An arginine on an otherwise largely hydrophobic sheet is the most distinctive residue of this site on the small ribosomal subunit protein bS6 from Candidatus Roizmanbacteria. The binder is a nanobody, numbered sequentially along its chain. Structures and binding effects here are all model predictions, with nothing measured.

Target: MTQTNLDAYEIVFITKDKDSKALETMTDLISEFGGKIEKKDSWGVKKFYFPIKKEIQGAYFNCFFSLQKSNLKALTKKLDYSENLLRFLLLKVNK

Starting nanobody: QVQLQESGGGLVQAGGSLRLSCTASGRTFSFYEMGWFRQAPGKEREFVATVDWTGRSTDYADSVKGRFTISRDNAKNTVYLQMNSLKPEDTAVYYCAAFDIFSPNPDDGNVYWGQGTQVTVSS

Here is the predicted structure of the unmutated complex.
């Protein structure tokens, strides 16, 4: 039941450039909500055109994962309250 | 793409107040980080203020902190700059900007600019 109900997602997220544990923290959180990590990448540090939460640049990450649709709202709510994230974009993956 | 239109500029006495507005058309306004920049004659364009897509997180240049307030109303597709305690040094053309932070290449020109509105502060 659970594996047939999993949807595929991608998250692109941006953290302060000195957070060496950012990707691990995100993958652990996704797993806490029952997600399975399919692929993860670091895209490096990129400059902003203007400050975001007083940062002039941020570290960009990408993660593909599967998750039950019913758990997505809870994950998103947790991400909305994370102080380490500057921004995130969560997309459903269509094949 | 988004089109931006500033308004509310003008001539004001030092110590006075002015409110700038910037209205967006085109793509969904709430997708963008929004900001204000200014350019005085003979100077490079400089950062003034920014507000995130939620309206809750803001940042300011040190020279305007405590005097200027940025806000946004996503229902009206509008960002505001309330400018209090104005000084002659604030005289500039003020530009609204929209920034797509998730652009895969920040050098692609994913910043959209308005045409600017003149603010002049007399002593």
């Amino acid at each position: 039941m659970t594996q047939t109900n999993l949807d595929a997602y991608e998250i692109v997220f941006i953290t302060k450039d000195k957070d060496s544990k950012a990707l691990e923290t995100m993958t652990d959180l996704i797993s806490e909500f029952g997600g399975k990590i399919e692929k993860k990448d670091s895209w490096g540090v990129k400059k902003f055109y203007f400050p975001i939460k007083k940062e002039i640049q941020g570290a960009y990450f990408n993660c593909f994962f599967s998750l039950q649709k019913s758990n997505l709202k809870a994950l998103t709510k947790k991400l909305d309250y994370s102080e380490n994230l500057l921004r995130f974009l969560l997309l459903k993956v269509n094949k | 793409q988004v089109q931006l239109q500033e308004s509310g500029g003008g001539l004001v006495q030092a110590g006075g107040s002015l409110r700038l507005s910037c209205t967006a058309s085109g793509r969904t306004f709430s997708f963008y980080e929004m900001g204000w920049f200014r350019q005085a004659p003979g100077k490079e364009r400089e950062f003034v203020a920014t507000v995130d897509w939620t309206g809750r997180s803001t940042d300011y240049a040190d020279s305007v902190k405590g005097r200027f307030t940025i806000s946004r109303d996503n229902a009206k597709n509008t960002v505001y700059l309330q400018m209090n305690s104005l000084k002659p040094e604030d005289t500039a053309v003020y530009y609204c900007a929209a920034f797509d932070i998730f652009s895969p290449n920040p050098d692609d020109g994913n910043v959209y600019w308005g045409q600017g509105t003149q603010v002049t502060v007399s002593s």

That arginine, target R87, starts out salt-bridged to binder E33. In CDR3, binder I101 and F102 cover the sheet around target I14, while binder F99 lies against the target's F48, Y49 and F50 loop. Each variant adds binder replacements to the running best.

F31Y/W53P/I101N scores below the start. No reliable pose emerges, so the cause is uncertain, but polar asparagine plausibly suits target I14, F48 and I52 less well than the isoleucine that packed there.

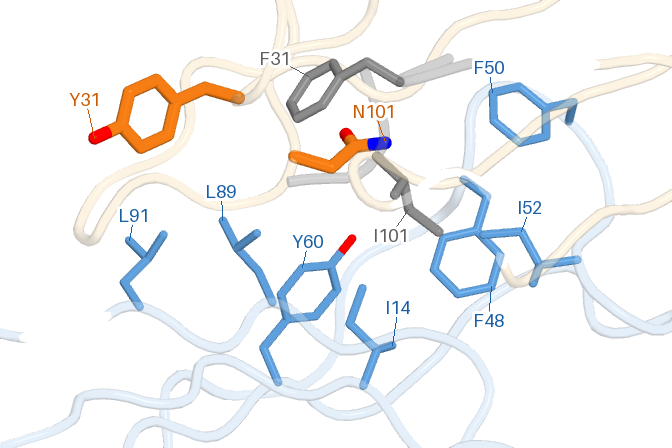
I101N and F31Y near target I14, F48, I52 and L91, with old side chains gray, new ones orange and target residues blue. Dashes in these pictures mark polar contacts in a single prediction; the discussion ignores those that don't recur across predictions.

W53D/I101L/P106T makes no real predicted difference. In CDR2, D53 adds a salt bridge to target R87, while L101 keeps target I14 and I52 but loses F48 and R87. These effects may cancel.

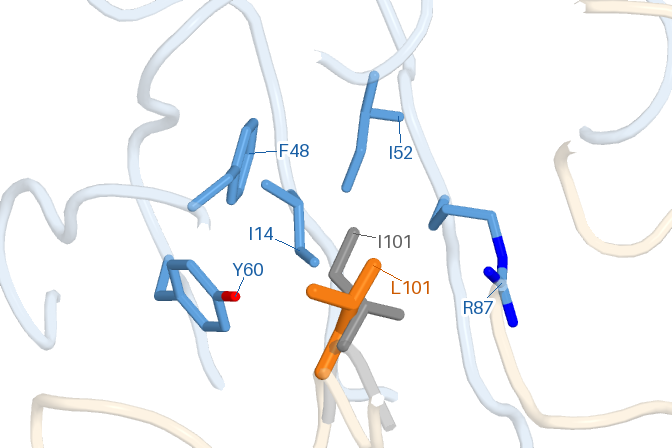
I101L among target I14, F48, I52, Y60 and R87.

G35I/D59G/P104A also scores level with the start. I35 packs on target F50 as binder F37 lets go of it, and A104 trades a backbone hydrogen bond to target K46 for contact with W43.

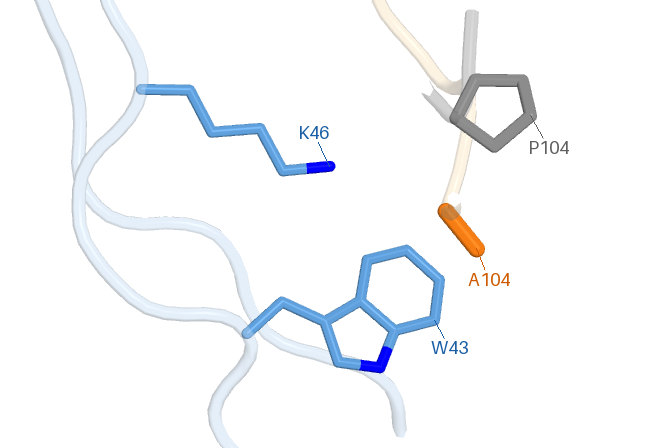
P104A beside target W43 and K46.

T50R/W53Q/F99V is a predicted loss, with no dependable pose. Valine may be too short for the aromatic loop that F99 covered, and arginine is a bulky, charged substitute for the threonine against target F50.

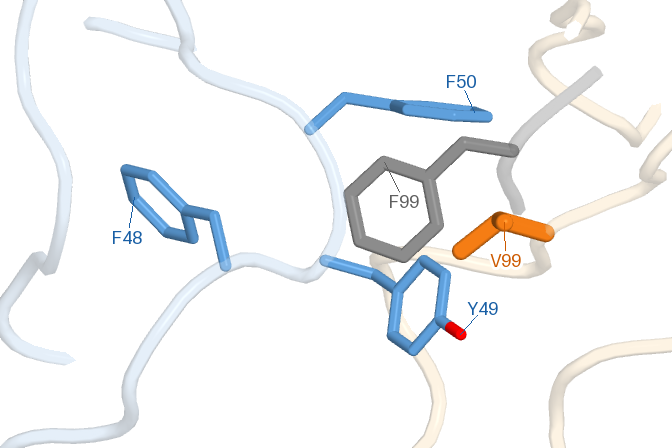
F99V with target F48, Y49 and F50.

With W53P/F99H/G109N, predicted binding is essentially unchanged. H99 still offers a ring to target Y49 and F50, though it loses F48. P53 gives up target R87, and a new salt bridge from binder R56 to target D80 may compensate.

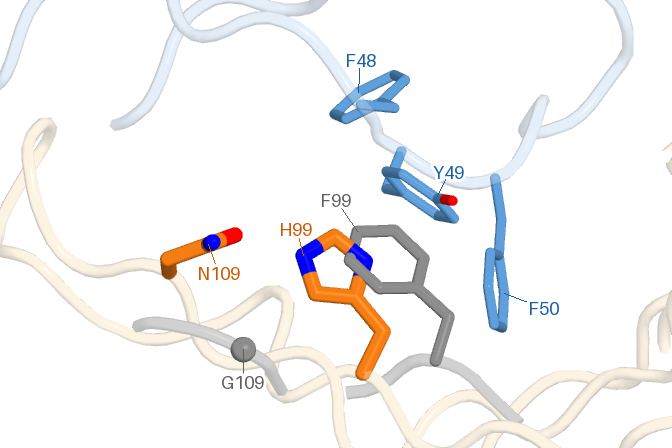
F99H and G109N with target F48, Y49 and F50.

E33Y/M34W/I101Y is a poorer predicted binder and has no trustworthy pose. It removes the acid that paired with target R87 and introduces three large rings, so lost charge pairing and crowding are both possible causes.

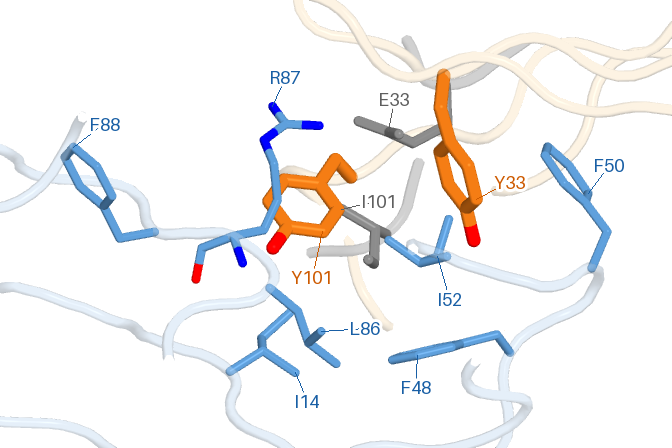
I101Y and E33Y, laid onto the earlier design's pose, near target I14, F50, I52 and R87.

W53P/I101N scores below the start, again without a settled pose. The first variant's loss therefore does not require F31Y. Since W53P was tolerated in other company, suspicion falls on placing asparagine against the target's hydrophobic patch.

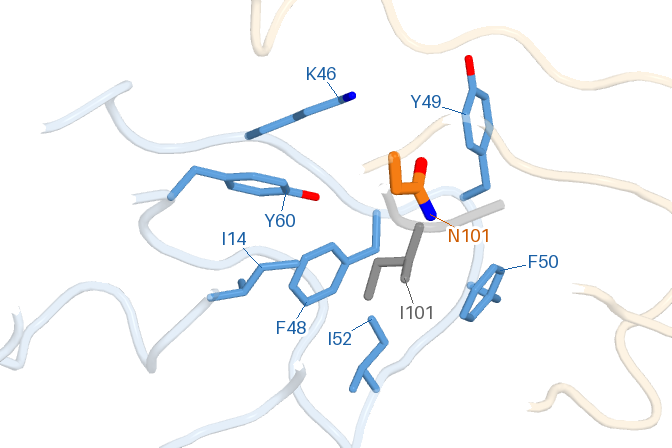
I101N facing target I14, F48, I52 and Y60.

S57R/I101L is a predicted gain and becomes the running best. Where serine only grazed target K53, R57 hydrogen-bonds to the backbone of target L79, S82 and L85, at the end of a helix where exposed carbonyls typically welcome arginine. Binder R56 also pairs with target D80. L101 keeps most of isoleucine's contacts, so the new polar bonds are the likelier explanation, though neither replacement is tested alone.

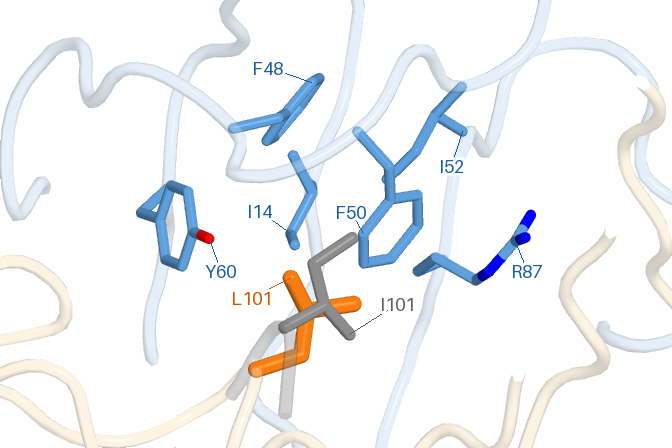
I101L with target I14, F48, I52, Y60 and R87.

T54N/F102L/S103Y scores above that design and is carried forward. N54 hydrogen-bonds to target D80, which threonine hardly reached. L102 keeps only V12 and L89 of phenylalanine's target partners, and Y103 has no consistent contact here. The added bond may outweigh the thinner packing.

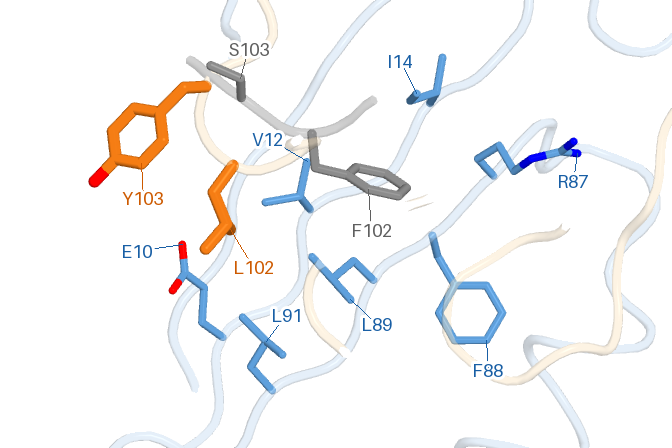
F102L and S103Y near target E10, V12, I14 and L89.

R56S/L101F/L102V brings a large predicted loss. S56 swaps the salt bridge with target D80 for a hydrogen bond, and the shorter V102 loses target V12. F101 reaches target I14, F50 and R87, more than leucine touches in the current pose, yet the variant still suffers.

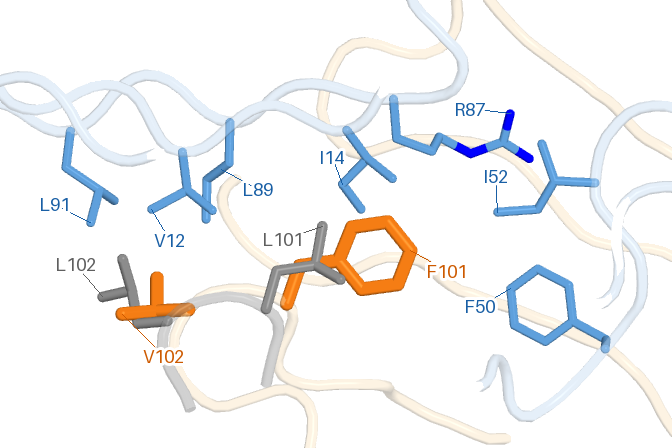
L101F and L102V near target V12, I14, F50, R87 and L89.

F31W/L101I is a poorer predicted binder than the running best. W31 rests on target L91 as phenylalanine did, and I101 packs on target R87 where leucine only brushed V12 and I14. The contacts do not explain the loss.

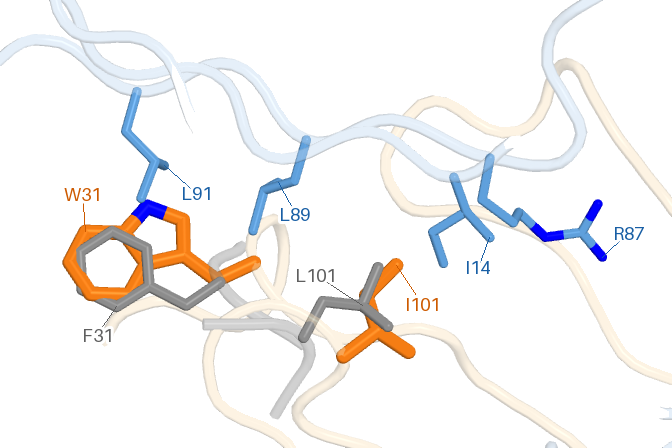
L101I and F31W with target I14, R87, L89 and L91.

F31T/D100N/L102F yields a predicted gain, making it the new running best. The restored F102 spans target V12, I14, R87, F88 and L89, suggesting that a broad ring covers this sheet better than leucine. In CDR1, T31 contacts target L89 in place of L91, while N100 makes no lasting contact. The three share the credit.

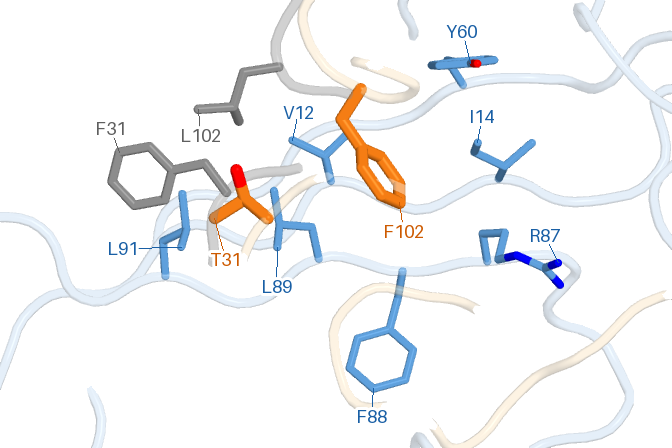
L102F and F31T near target V12, I14, R87, F88, L89 and L91.

E33S/R57F/F99Y scores far below the running best. S33 loses the salt bridge to target R87, and F57 cannot donate arginine's hydrogen bonds to the target backbone. Y99 keeps the old contacts. Binder D52 takes up a salt bridge with R87, apparently too little compensation.

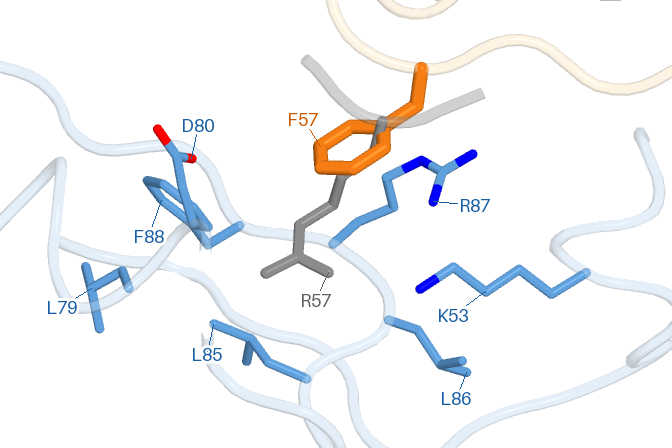
R57F near target L79, D80, L85 and R87.

W53P/R57N comes out about even in the predictions, so the running best stays. P53 loses its hold on target F88, and N57 loses the backbone bonds to target L79, S82 and L85. New CDR3 packing on target K46, F48 and Y49 may offset this. Either way, R57 is not indispensable.

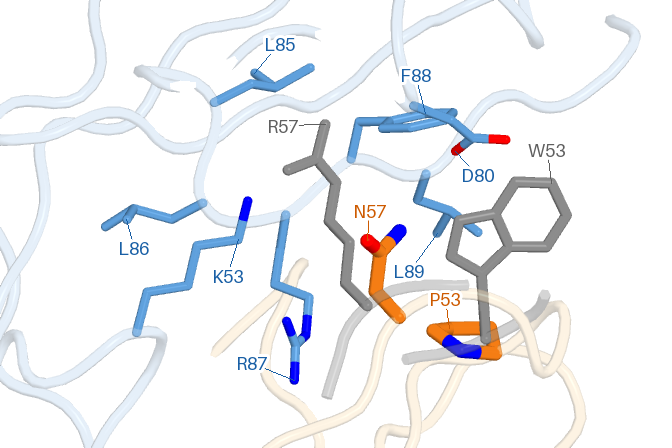
R57N and W53P near target D80, L85, R87, F88 and L89.

T50R/D52E/L101F is a much poorer predicted binder. E52 gains a salt bridge to target R87 and F101 adds target F48, but R50 puts positive charge near R87. Binder E33 and F47 also come off target F50. Repulsion and disturbed loop packing could both contribute.

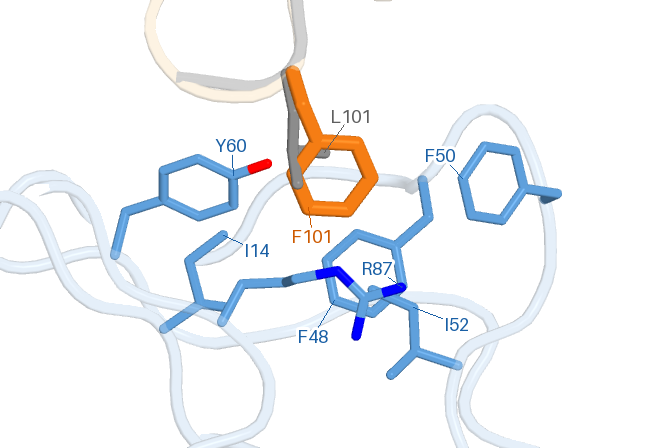
L101F among target I14, F48, F50, I52 and R87.

For N54G/T58Y/L101R, the predicted loss is again large. G54 drops the hydrogen bond to target D80, and Y58 finds no stable partner. R101 keeps leucine's packing and bonds to the backbone of target F50, but probably repels nearby R87. Binder E33, F47 and T50 all lose F50.

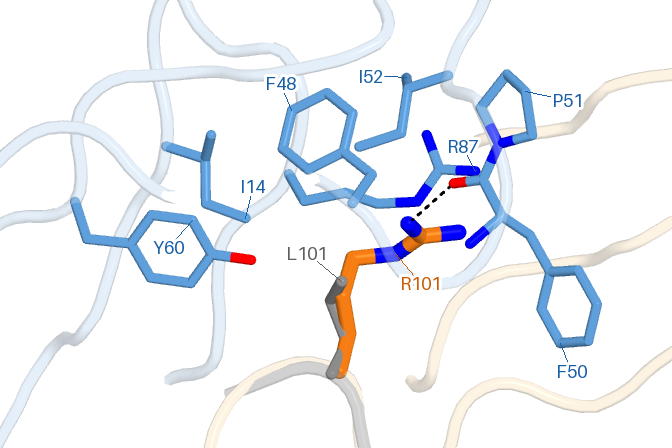
L101R near target I14, F50, I52 and R87.

R57L/L101F/F102Y falls far below the running best in predicted binding. F101 adds packing on target F48 and F50, and Y102 bonds to the backbone of target F88. However, L57 loses arginine's backbone bonds, and the salt bridge between binder R56 and target D80 disappears. More contact in CDR3 seemingly cannot make up for this.

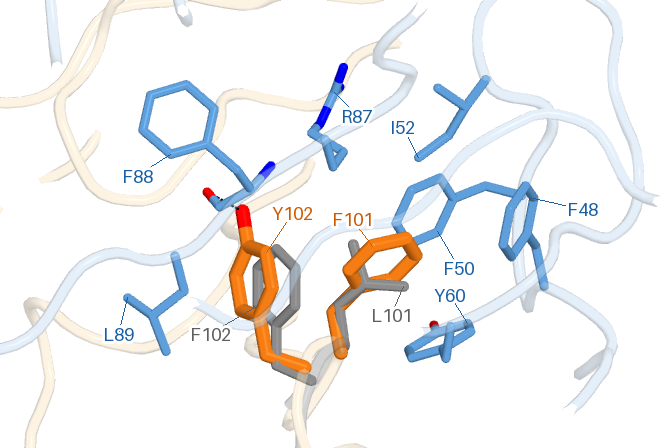
F102Y and L101F near target F48, F50, I52, R87, F88 and L89.

The best design overall carries F31T/T54N/S57R/D100N/I101L/S103Y and is a far better predicted binder than the start, with a confidently modelled interface.

Final nanobody: QVQLQESGGGLVQAGGSLRLSCTASGRTFSTYEMGWFRQAPGKEREFVATVDWNGRRTDYADSVKGRFTISRDNAKNTVYLQMNSLKPEDTAVYYCAAFNLFYPNPDDGNVYWGQGTQVTVSS

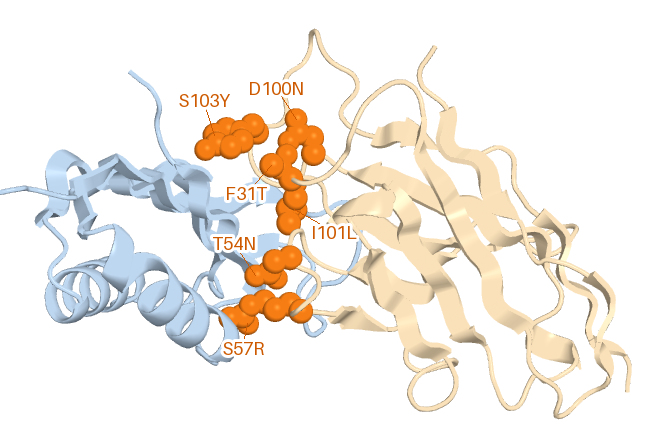
The final complex, with the target pale blue, the binder pale orange and side chains that differ from the start as orange spheres.

On the target's sheet, the predictions favor a medium aliphatic side chain at binder 101, preferably leucine, and phenylalanine at 102. Binder Y103 extends this coverage in the final model, packing on target V12, W43 and L89 and hydrogen-bonding to E10. The target's Y49 and F50 appear to suit a ring at binder 99, with binder F47 and T50 also supporting F50.

Around that core, the predictions favor acids facing target R87, supplied by binder E33 and D59. They also favor hydrogen-bond donors toward the target's helix end: binder N54 and R56 for D80, and R57 for the neighboring backbone, although asparagine at 57 is tolerated alongside W53P.

The choices to avoid are asparagine, arginine or an aromatic ring at binder 101, arginine at 50, hydrophobic residues at 57, and removal of the acid at 33. Each appears only in variants with a predicted loss, but always with other replacements, so the individual blame remains an inference.